# Exploring a minibinder's interface with TPLATE

We begin on a helical surface of Protein TPLATE, from Pentapetalae, where isoleucine, leucine and phenylalanine side chains lie among polar and charged neighbours. A 93-residue minibinder covers this surface, mainly with its second helix.

Here is the target sequence: MDILFAQIQADLRSNDALRQSGALLQALQQSAAGRDISVIAKSAVEEIVASPASAVSKKLAFDLIRSTRLTADLWETVCTGIRNDLDFPDPDVTAAAVSILAAIPSYRLGKLINDCNKEISACFDSASDNLRFSITETLGCILARRSRDIV

And here is the starting binder: DIKEIIDQANKLVNEFMDSEDDNENSLRILFFRAGILKVEMKSEKFNKEKLKEYAKEFKSDIDAVMASIDDEEKKEFLSKVKDLLDKLEKELN

Predicted starting complex, target first:
């Protein structure tokens, strides 16, 4: 058992936003050093993405997800968490959820967009500059891939 | 009015997405195109050249979808959206 990974997992379970975000930063450092962080990514999905968490922790968890390969079951859990966050009152949480849409596998993205089309449409009208920036950047990335079959 | 045209295009696309049970890729692409027009219109330094480019790309996607389907009701809907984009381009000079 890796002592550092055990500590990271404990911090993710802590309900303390600073411990959680610190653990995610450490996991990102380990990933950048070439280590396989798959077990941490699973914990981040379960404790952060699929649960209430700060916008900072959500963004860091999504960065971690982008740097690793998830199983189909974990992607299902991510999509469920995103559905909850797209309707969130704090637009920084919504912006975090929007930011990952470009990374979702194409076989799941279409259903998610259809299920949440009203929530996504409301992002276009948001008073939050952060959310409008996030939706524009994310949709631009999806469209720029030039693959009409992604969605 | 540019705002009214873009709002109407978004309204049409959203209404069509609401009436369809099936998750067609083409409708999702059009939903994104309409949304990007709306966000660009609201930027502090609203850019007519970007809006023209986005409108041309949107019409191109509409033409591709129309060429790939046989459903006359869907073609008529797409023609209404394309007519709005033609109006938008005229207002943008």
């Amino acid at each position: 058992m890796d002592i550092l990974f055990a500590q990271i997992q404990a911090d993710l379970r802590s309900n303390d936003a600073l411990r959680q975000s610190g653990a995610l930063l450490q996991a990102l450092q380990q990933s950048a050093a070439g280590r396989d962080i798959s077990v941490i990514a699973k914990s981040a999905v379960e404790e952060i993405v699929a649960s209430p968490a700060s916008a900072v922790s959500k963004k860091l968890a999504f960065d971690l997800i982008r740097s690793t390969r998830l199983t189909a079951d974990l992607w299902e859990t991510v999509c469920t968490g995103i559905r909850n966050d797209l309707d969130f009152p704090d637009p920084d949480v919504t912006a975090a959820a929007v930011s990952i849409l470009a990374a979702i596998p194409s076989y799941r993205l279409g259903k998610l967009i259809n299920d949440c089309n009203k929530e996504i449409s409301a992002c276009f009208d948001s008073a939050s500059d952060n959310l409008r920036f996030s939706i524009t950047e994310t949709l631009g990335c999806i469209l720029a891939r030039r693959s009409r079959d992604i969605v | 009015d540019i705002k009214e045209i873009i709002d109407q295009a978004n309204k049409l696309v959203n209404e069509f997405m609401d009436s369809e049970d099936d998750n067609e890729n083409s409708l999702r692409i059009l939903f994104f195109r309409a949304g990007i027009l709306k966000v660009e219109m609201k930027s502090e330094k609203f850019n007519k050249e970007k809006l023209k480019e986005y409108a041309k790309e949107f019409k191109s996607d509409i033409d591709a979808v129309m060429a790939s389907i046989d459903d006359e009701e869907k073609k008529e809907f797409l023609s209404k959206v394309k007519d709005l984009l033609d109006k938008l381009e005229k207002e943008l000079n």

Every structure and binding outcome here is computed, not measured. We compare each candidate with the reference, meaning the best design so far, and its mutations carry forward only if predicted binding becomes stronger.

## 1. F31M

Our first candidate carries F31M, in the binder's second helix, and predicted binding is about the same. Phe31 rests against the target's Ile113, Asn117, Ile120, Ser121 and Phe124, whereas methionine only grazes Asn117 and Ser121. The binder's Asn14, Met17 and Arg28 lose contacts too. These losses do not explain the even result, and we keep the starting design.

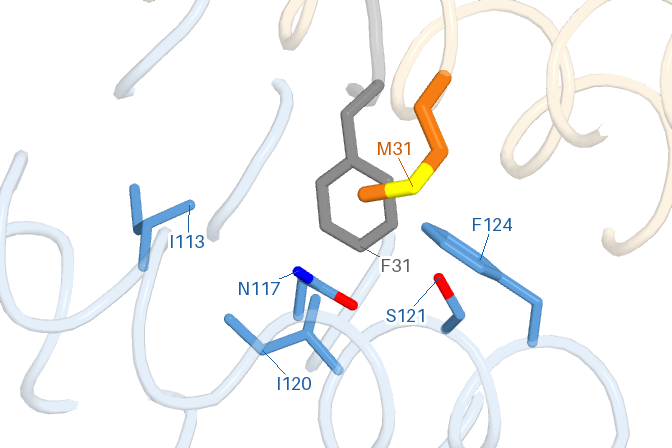
F31M, with the old side chain gray, the new one orange, and target residues including Ile120 and Phe124 blue. The close-ups each come from a single predicted structure, whose polar contacts are dashed; only those that persist from model to model count as bonds in the text.

## 2. R28L and V39H

Next we pair R28L with V39H, both in the second helix. Predicted binding is weaker. In the reference, Arg28 lies against the target's Gly110 and Ile113, and Val39 meets its Phe124. The candidate cannot be placed reliably on the target, so we have no new contacts to read, and we cannot say which mutation is responsible.

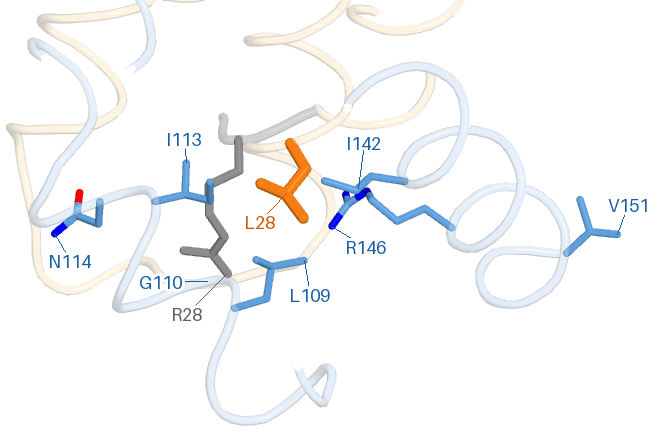
R28L near the target's Gly110, Ile113 and Asn114.

## 3. N23D

With N23D, in a binder loop, predicted binding hardly moves. Asn23 only brushes the target's Lys111 and Asn114, while aspartate makes a hydrogen bond to Asn114. Meanwhile, the binder's first helix loses its contacts with the target's Ser121 and Asn117. Perhaps gain and loss cancel; the reference stays.

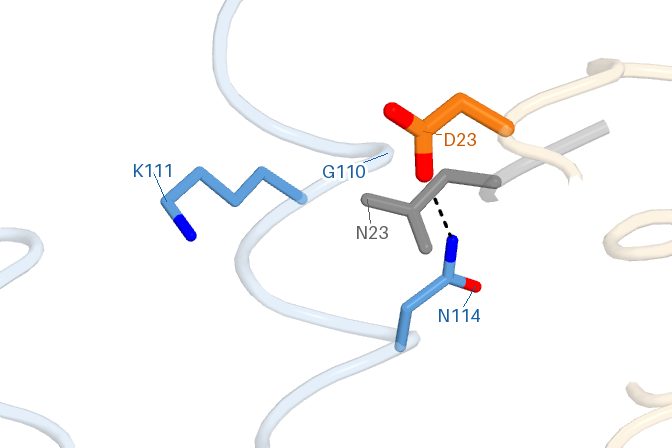
N23D beside the target's Gly110, Lys111 and Asn114.

## 4. F32E

F32E, in the second helix, makes predicted binding far weaker. Phe32 sits against the target's Ile113, Leu139, Ile142 and Leu143, an entirely hydrophobic group. With glutamate, no trustworthy bound arrangement emerges. The likely reason is that a carboxylate would have to give up water here without finding a polar partner in return.

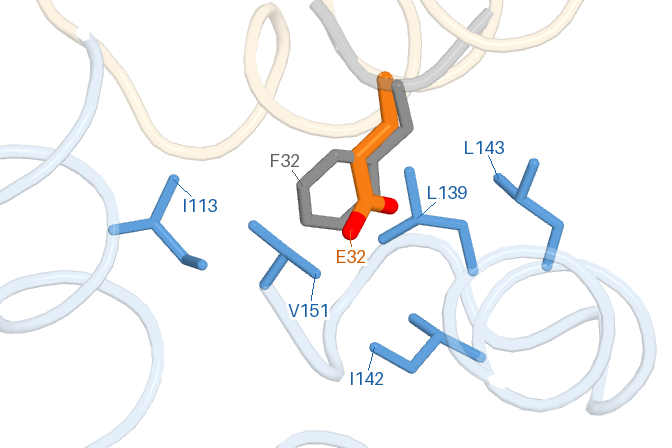
F32E, laid onto the reference pose, with the target's Ile113, Leu139, Ile142 and Leu143.

## 5. G35Y

One helical turn along, we try G35Y and get weaker predicted binding. Gly35 makes only glancing contact with the target's Phe124, and the tyrosine candidate's placement is uncertain. Because glycine has no side chain, it lets helices approach closely, so a bulky ring may simply lack room.

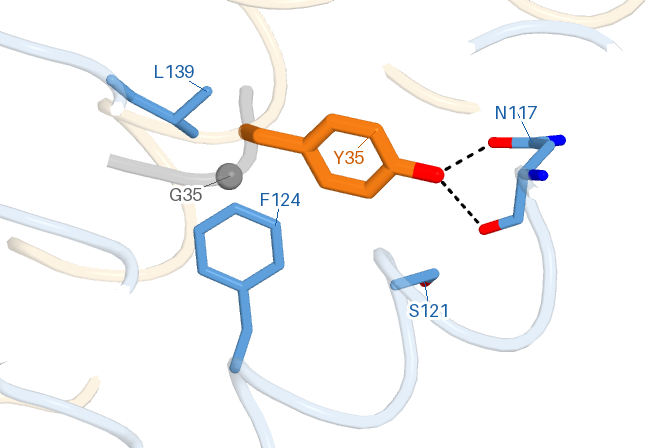
G35Y with the target's Asn117, Ser121, Phe124 and Leu139.

## 6. G35A and K38E

This candidate combines G35A and K38E in the second helix, and its predicted binding is weaker. The binder's Lys38 normally leans on the target's Phe124, which Gly35 also skims, and forms a salt bridge with its Asp125. We have no dependable model of the new contacts. Glutamate could repel Asp125, alanine could crowd the interface, or both.

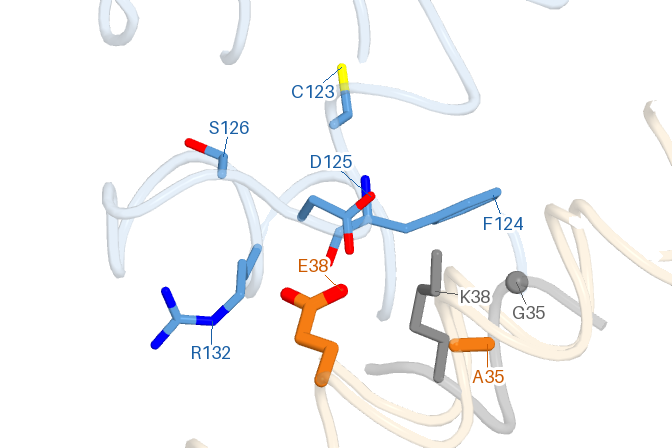
K38E and G35A, superimposed on the reference pose, near the target's Phe124 and Asp125.

## 7. N23Q and R33Q

Now come N23Q in the loop and R33Q in the second helix. Predicted binding is essentially unchanged. Gln23 finds no lasting contact, but Asn23 had little to lose. Gln33 touches the target's Leu143 as arginine did, suggesting that this contact needs no positive charge. The binder's Glu44 also comes near the target's similarly charged Asp129. Neither mutation is kept.

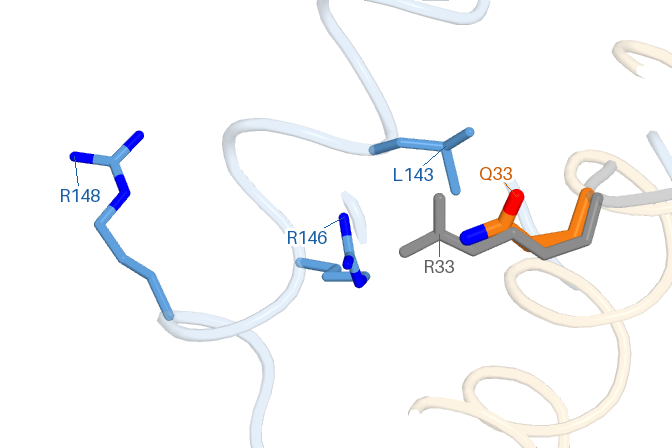
R33Q beside the target's Leu143, Arg146 and Arg148.

## 8. R33V

At the same helical position, R33V gives much weaker predicted binding. Arg33 reaches the target's Leu143, but with valine the complex has no well-defined arrangement. Since glutamine is tolerated, lost charge is an unlikely explanation. Valine is short and branches next to the backbone, so it may both fall short of Leu143 and suit the helix poorly.

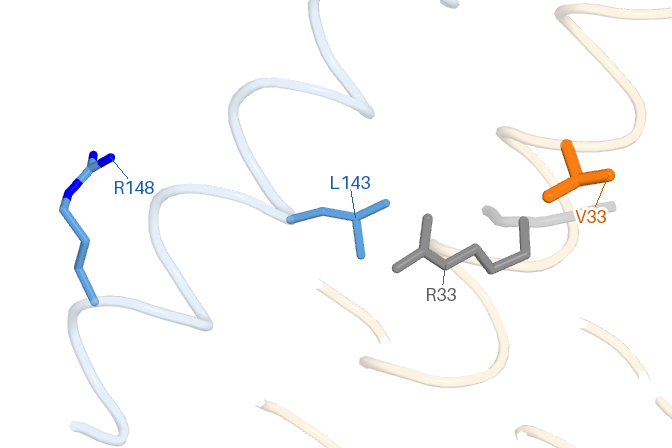
R33V with the target's Leu143 and Arg148.

## 9. N14G

We move to the first helix for N14G, which leaves predicted binding about level. Asn14's hydrogen bond to the target's Ser121 disappears, and glycine makes no steady contact in its place. The binder's Met17 and Lys38 also lose some packing. That hydrogen bond appears dispensable, though removing it gives us no reason to change the reference.

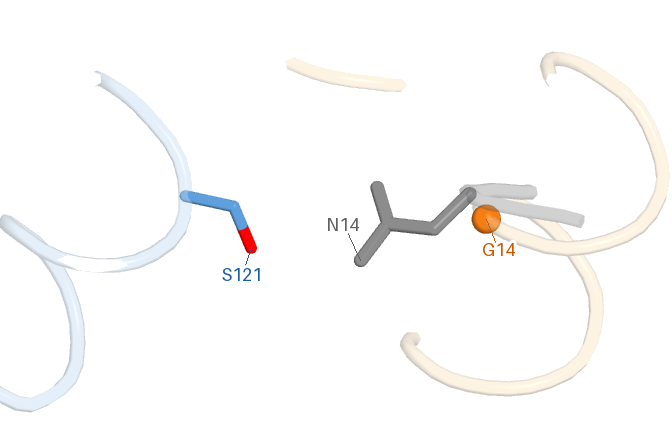
N14G opposite the target's Ser121.

## 10. N25E

With N25E, early in the second helix, predicted binding is stronger. Asn25 has no consistent partner, whereas glutamate forms a salt bridge with the target's Arg146. Its extra length and negative charge plausibly extend the interface, outweighing some lost packing by the binder's Met17 and Lys38. This candidate becomes the reference.

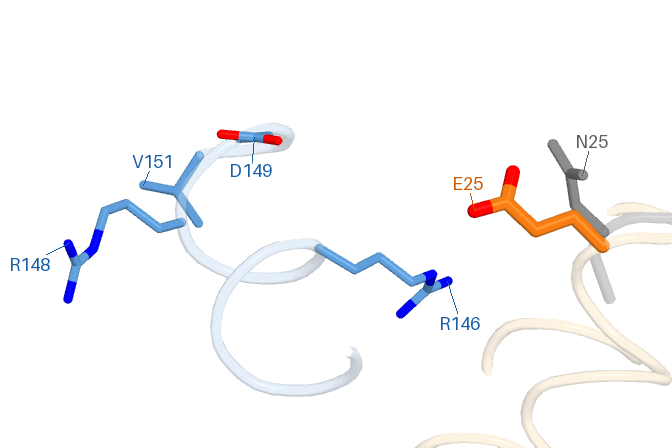
N25E near the target's Arg146, Arg148 and Asp149.

## 11. F31M

We return to F31M, now with Glu25 present, and predicted binding comes out weaker. The ring spans the target's Asn117, Ile120, Ser121 and Phe124; methionine keeps only Asn117. The binder's Lys38 also stops packing against the target's Asp125. Methionine thus covers less surface in both backgrounds, although the contacts do not show why it costs something only here. Phe31 stays.

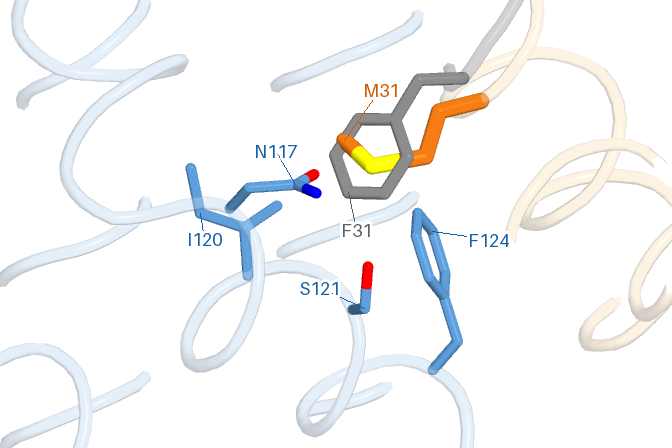
F31M against the target's Asn117, Ile120, Ser121 and Phe124.

## 12. F32M and K42N

Two second-helix mutations, F32M and K42N, together make predicted binding far stronger. Met32 retains the target's Leu139 and Leu143 and trades Ile113 for Ile142. Asn42 replaces lysine's salt bridge to the target's Asp125 with hydrogen bonds to that residue and to the backbone of Phe124.

Elsewhere, the binder's Phe31 gains the target's Ile113, while the target's Arg146 loses its bridge to Glu25 and lies near the binder's positive Arg33. Flexible methionine may fit the hydrophobic patch better, and asparagine may anchor the helix end, but we cannot divide the credit. Both enter the reference.

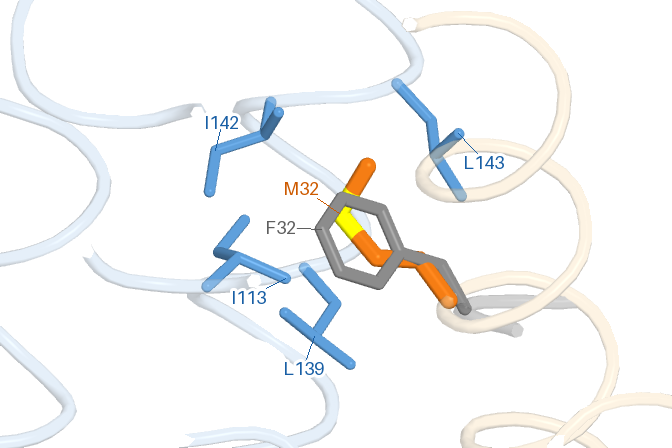
F32M among the target's Ile113, Leu139, Ile142 and Leu143.

## 13. R33M and V39Q

Staying in this helix, we try R33M with V39Q. Predicted binding is much weaker. Arg33 contacts the target's Leu143, and Val39 now nestles against its Phe124, Arg132 and Ile135. The candidate's position is too uncertain to give new contacts. Polar glutamine may suit valine's largely nonpolar niche badly, though Met33 could also contribute.

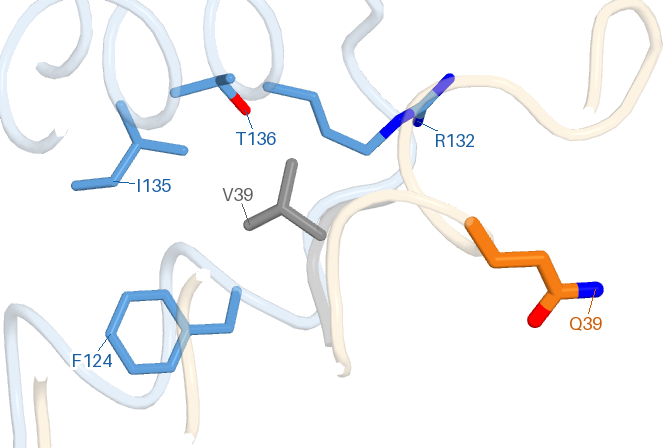
V39Q, overlaid on the reference pose, with the target's Phe124, Arg132 and Ile135.

## 14. N23V and I36V

Combining N23V in the loop with I36V in the second helix leaves predicted binding far weaker. Asn23 packs against the target's Asn114, which Val23 scarcely reaches. Val36 still meets the target's Leu139, and the binder's Arg28 and Lys38 even gain contacts. Looser packing at either mutated site may matter, but the contacts do not account for so large a drop.

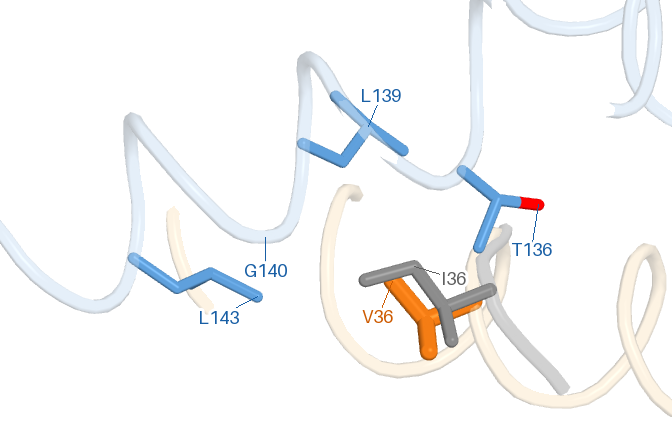
I36V facing the target's Thr136, Leu139 and Leu143.

## 15. R28I

R28I, in the second helix, yields stronger predicted binding. Isoleucine keeps arginine's contacts with the target's Ile113 and Asn114 and gives up Gly110, while the binder's Met32 now reaches Ile113 too. The target's Arg146 regains its salt bridge with the binder's Glu25, loses one with Asp61, and no longer sits close to Arg33.

A compact hydrophobic side chain probably suits Ile113. That casts some suspicion on V39H in candidate 2, although leucine and isoleucine need not behave alike. Ile28 joins the reference.

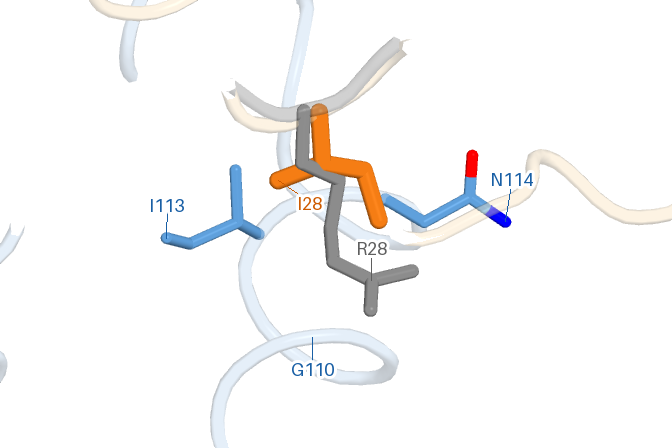
R28I beside the target's Gly110, Ile113 and Asn114.

## 16. I36L

For I36L, in the same helix, we see no real change in predicted binding. Leucine keeps isoleucine's contact with the target's Leu139 and adds Thr136 and Leu143. Touching more residues evidently need not help, and these equally sized side chains may fill the space similarly well. We retain Ile36.

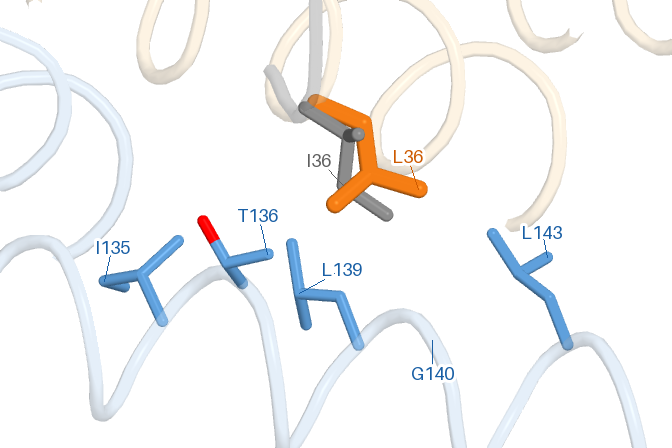
I36L with the target's Thr136, Leu139 and Leu143.

## 17. S43K

In the loop after the second helix, S43K leaves predicted binding much as it is. Serine grazes the target's Arg132, and lysine only brushes Arg132 and Thr136. The binder's Asn42 gains a backbone hydrogen bond to Arg132 but loses its bond to the target's Asp125, possibly an even exchange. The reference stands.

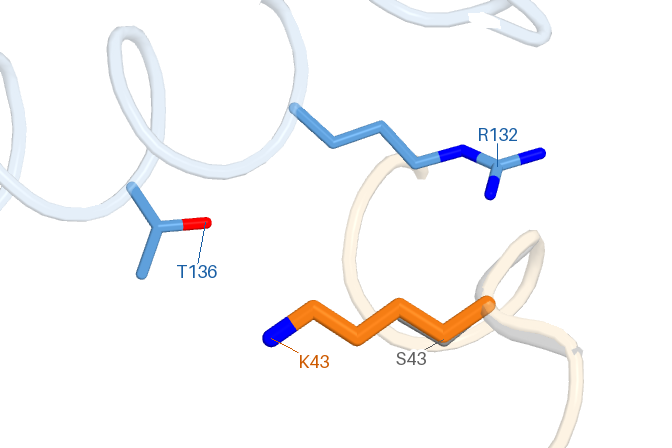
S43K near the target's Arg132 and Thr136.

## What this surface asks of a binder

The best design overall is candidate 15, carrying N25E, R28I, F32M and K42N. Its predicted binding is far stronger than the starting binder's, and its interface is modelled with confidence.

Here is its sequence: DIKEIIDQANKLVNEFMDSEDDNEESLIILFMRAGILKVEMNSEKFNKEKLKEYAKEFKSDIDAVMASIDDEEKKEFLSKVKDLLDKLEKELN

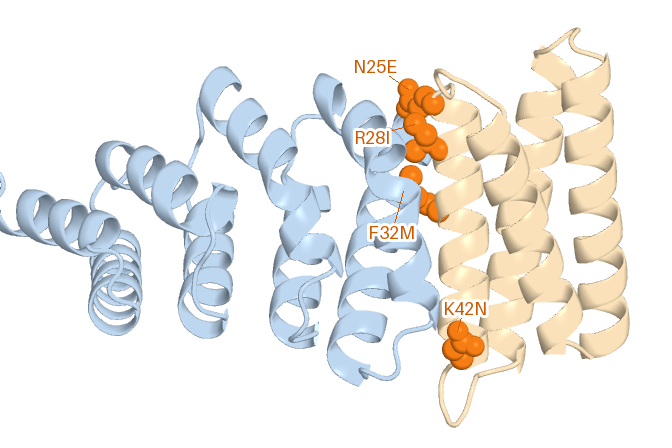
The final complex, with the target pale blue, the binder pale orange, and side chains that differ from the start as orange spheres.

The predictions favor a helix with a hydrophobic central face. Binder position 31 is best served by the broad phenylalanine ring, spanning the target from Ile113 to Phe124. Ile28 and Met32 meet the target's Ile113, and Met32 continues across Leu139, Ile142 and Leu143. Position 36 accepts isoleucine or leucine, while small Gly35 and nonpolar Val39 are worth preserving opposite the target's Phe124.

Around that centre, the predictions favor matched polar partners: binder Glu25 for target Arg146, and binder Lys38 and Asn42 for target Asp125. The support for Asn42 and Met32 comes only as a pair. Position 33 seems to want a long side chain unbranched near the backbone, such as arginine or glutamine, whereas positions 14 and 43 look more forgiving.

They disfavor a negative charge at binder position 32, a bulky ring at 35 and valine at 33. On the less certain evidence of paired mutations, we should also be wary of glutamate at 38, larger polar residues at 39, and valines at 23 and 36.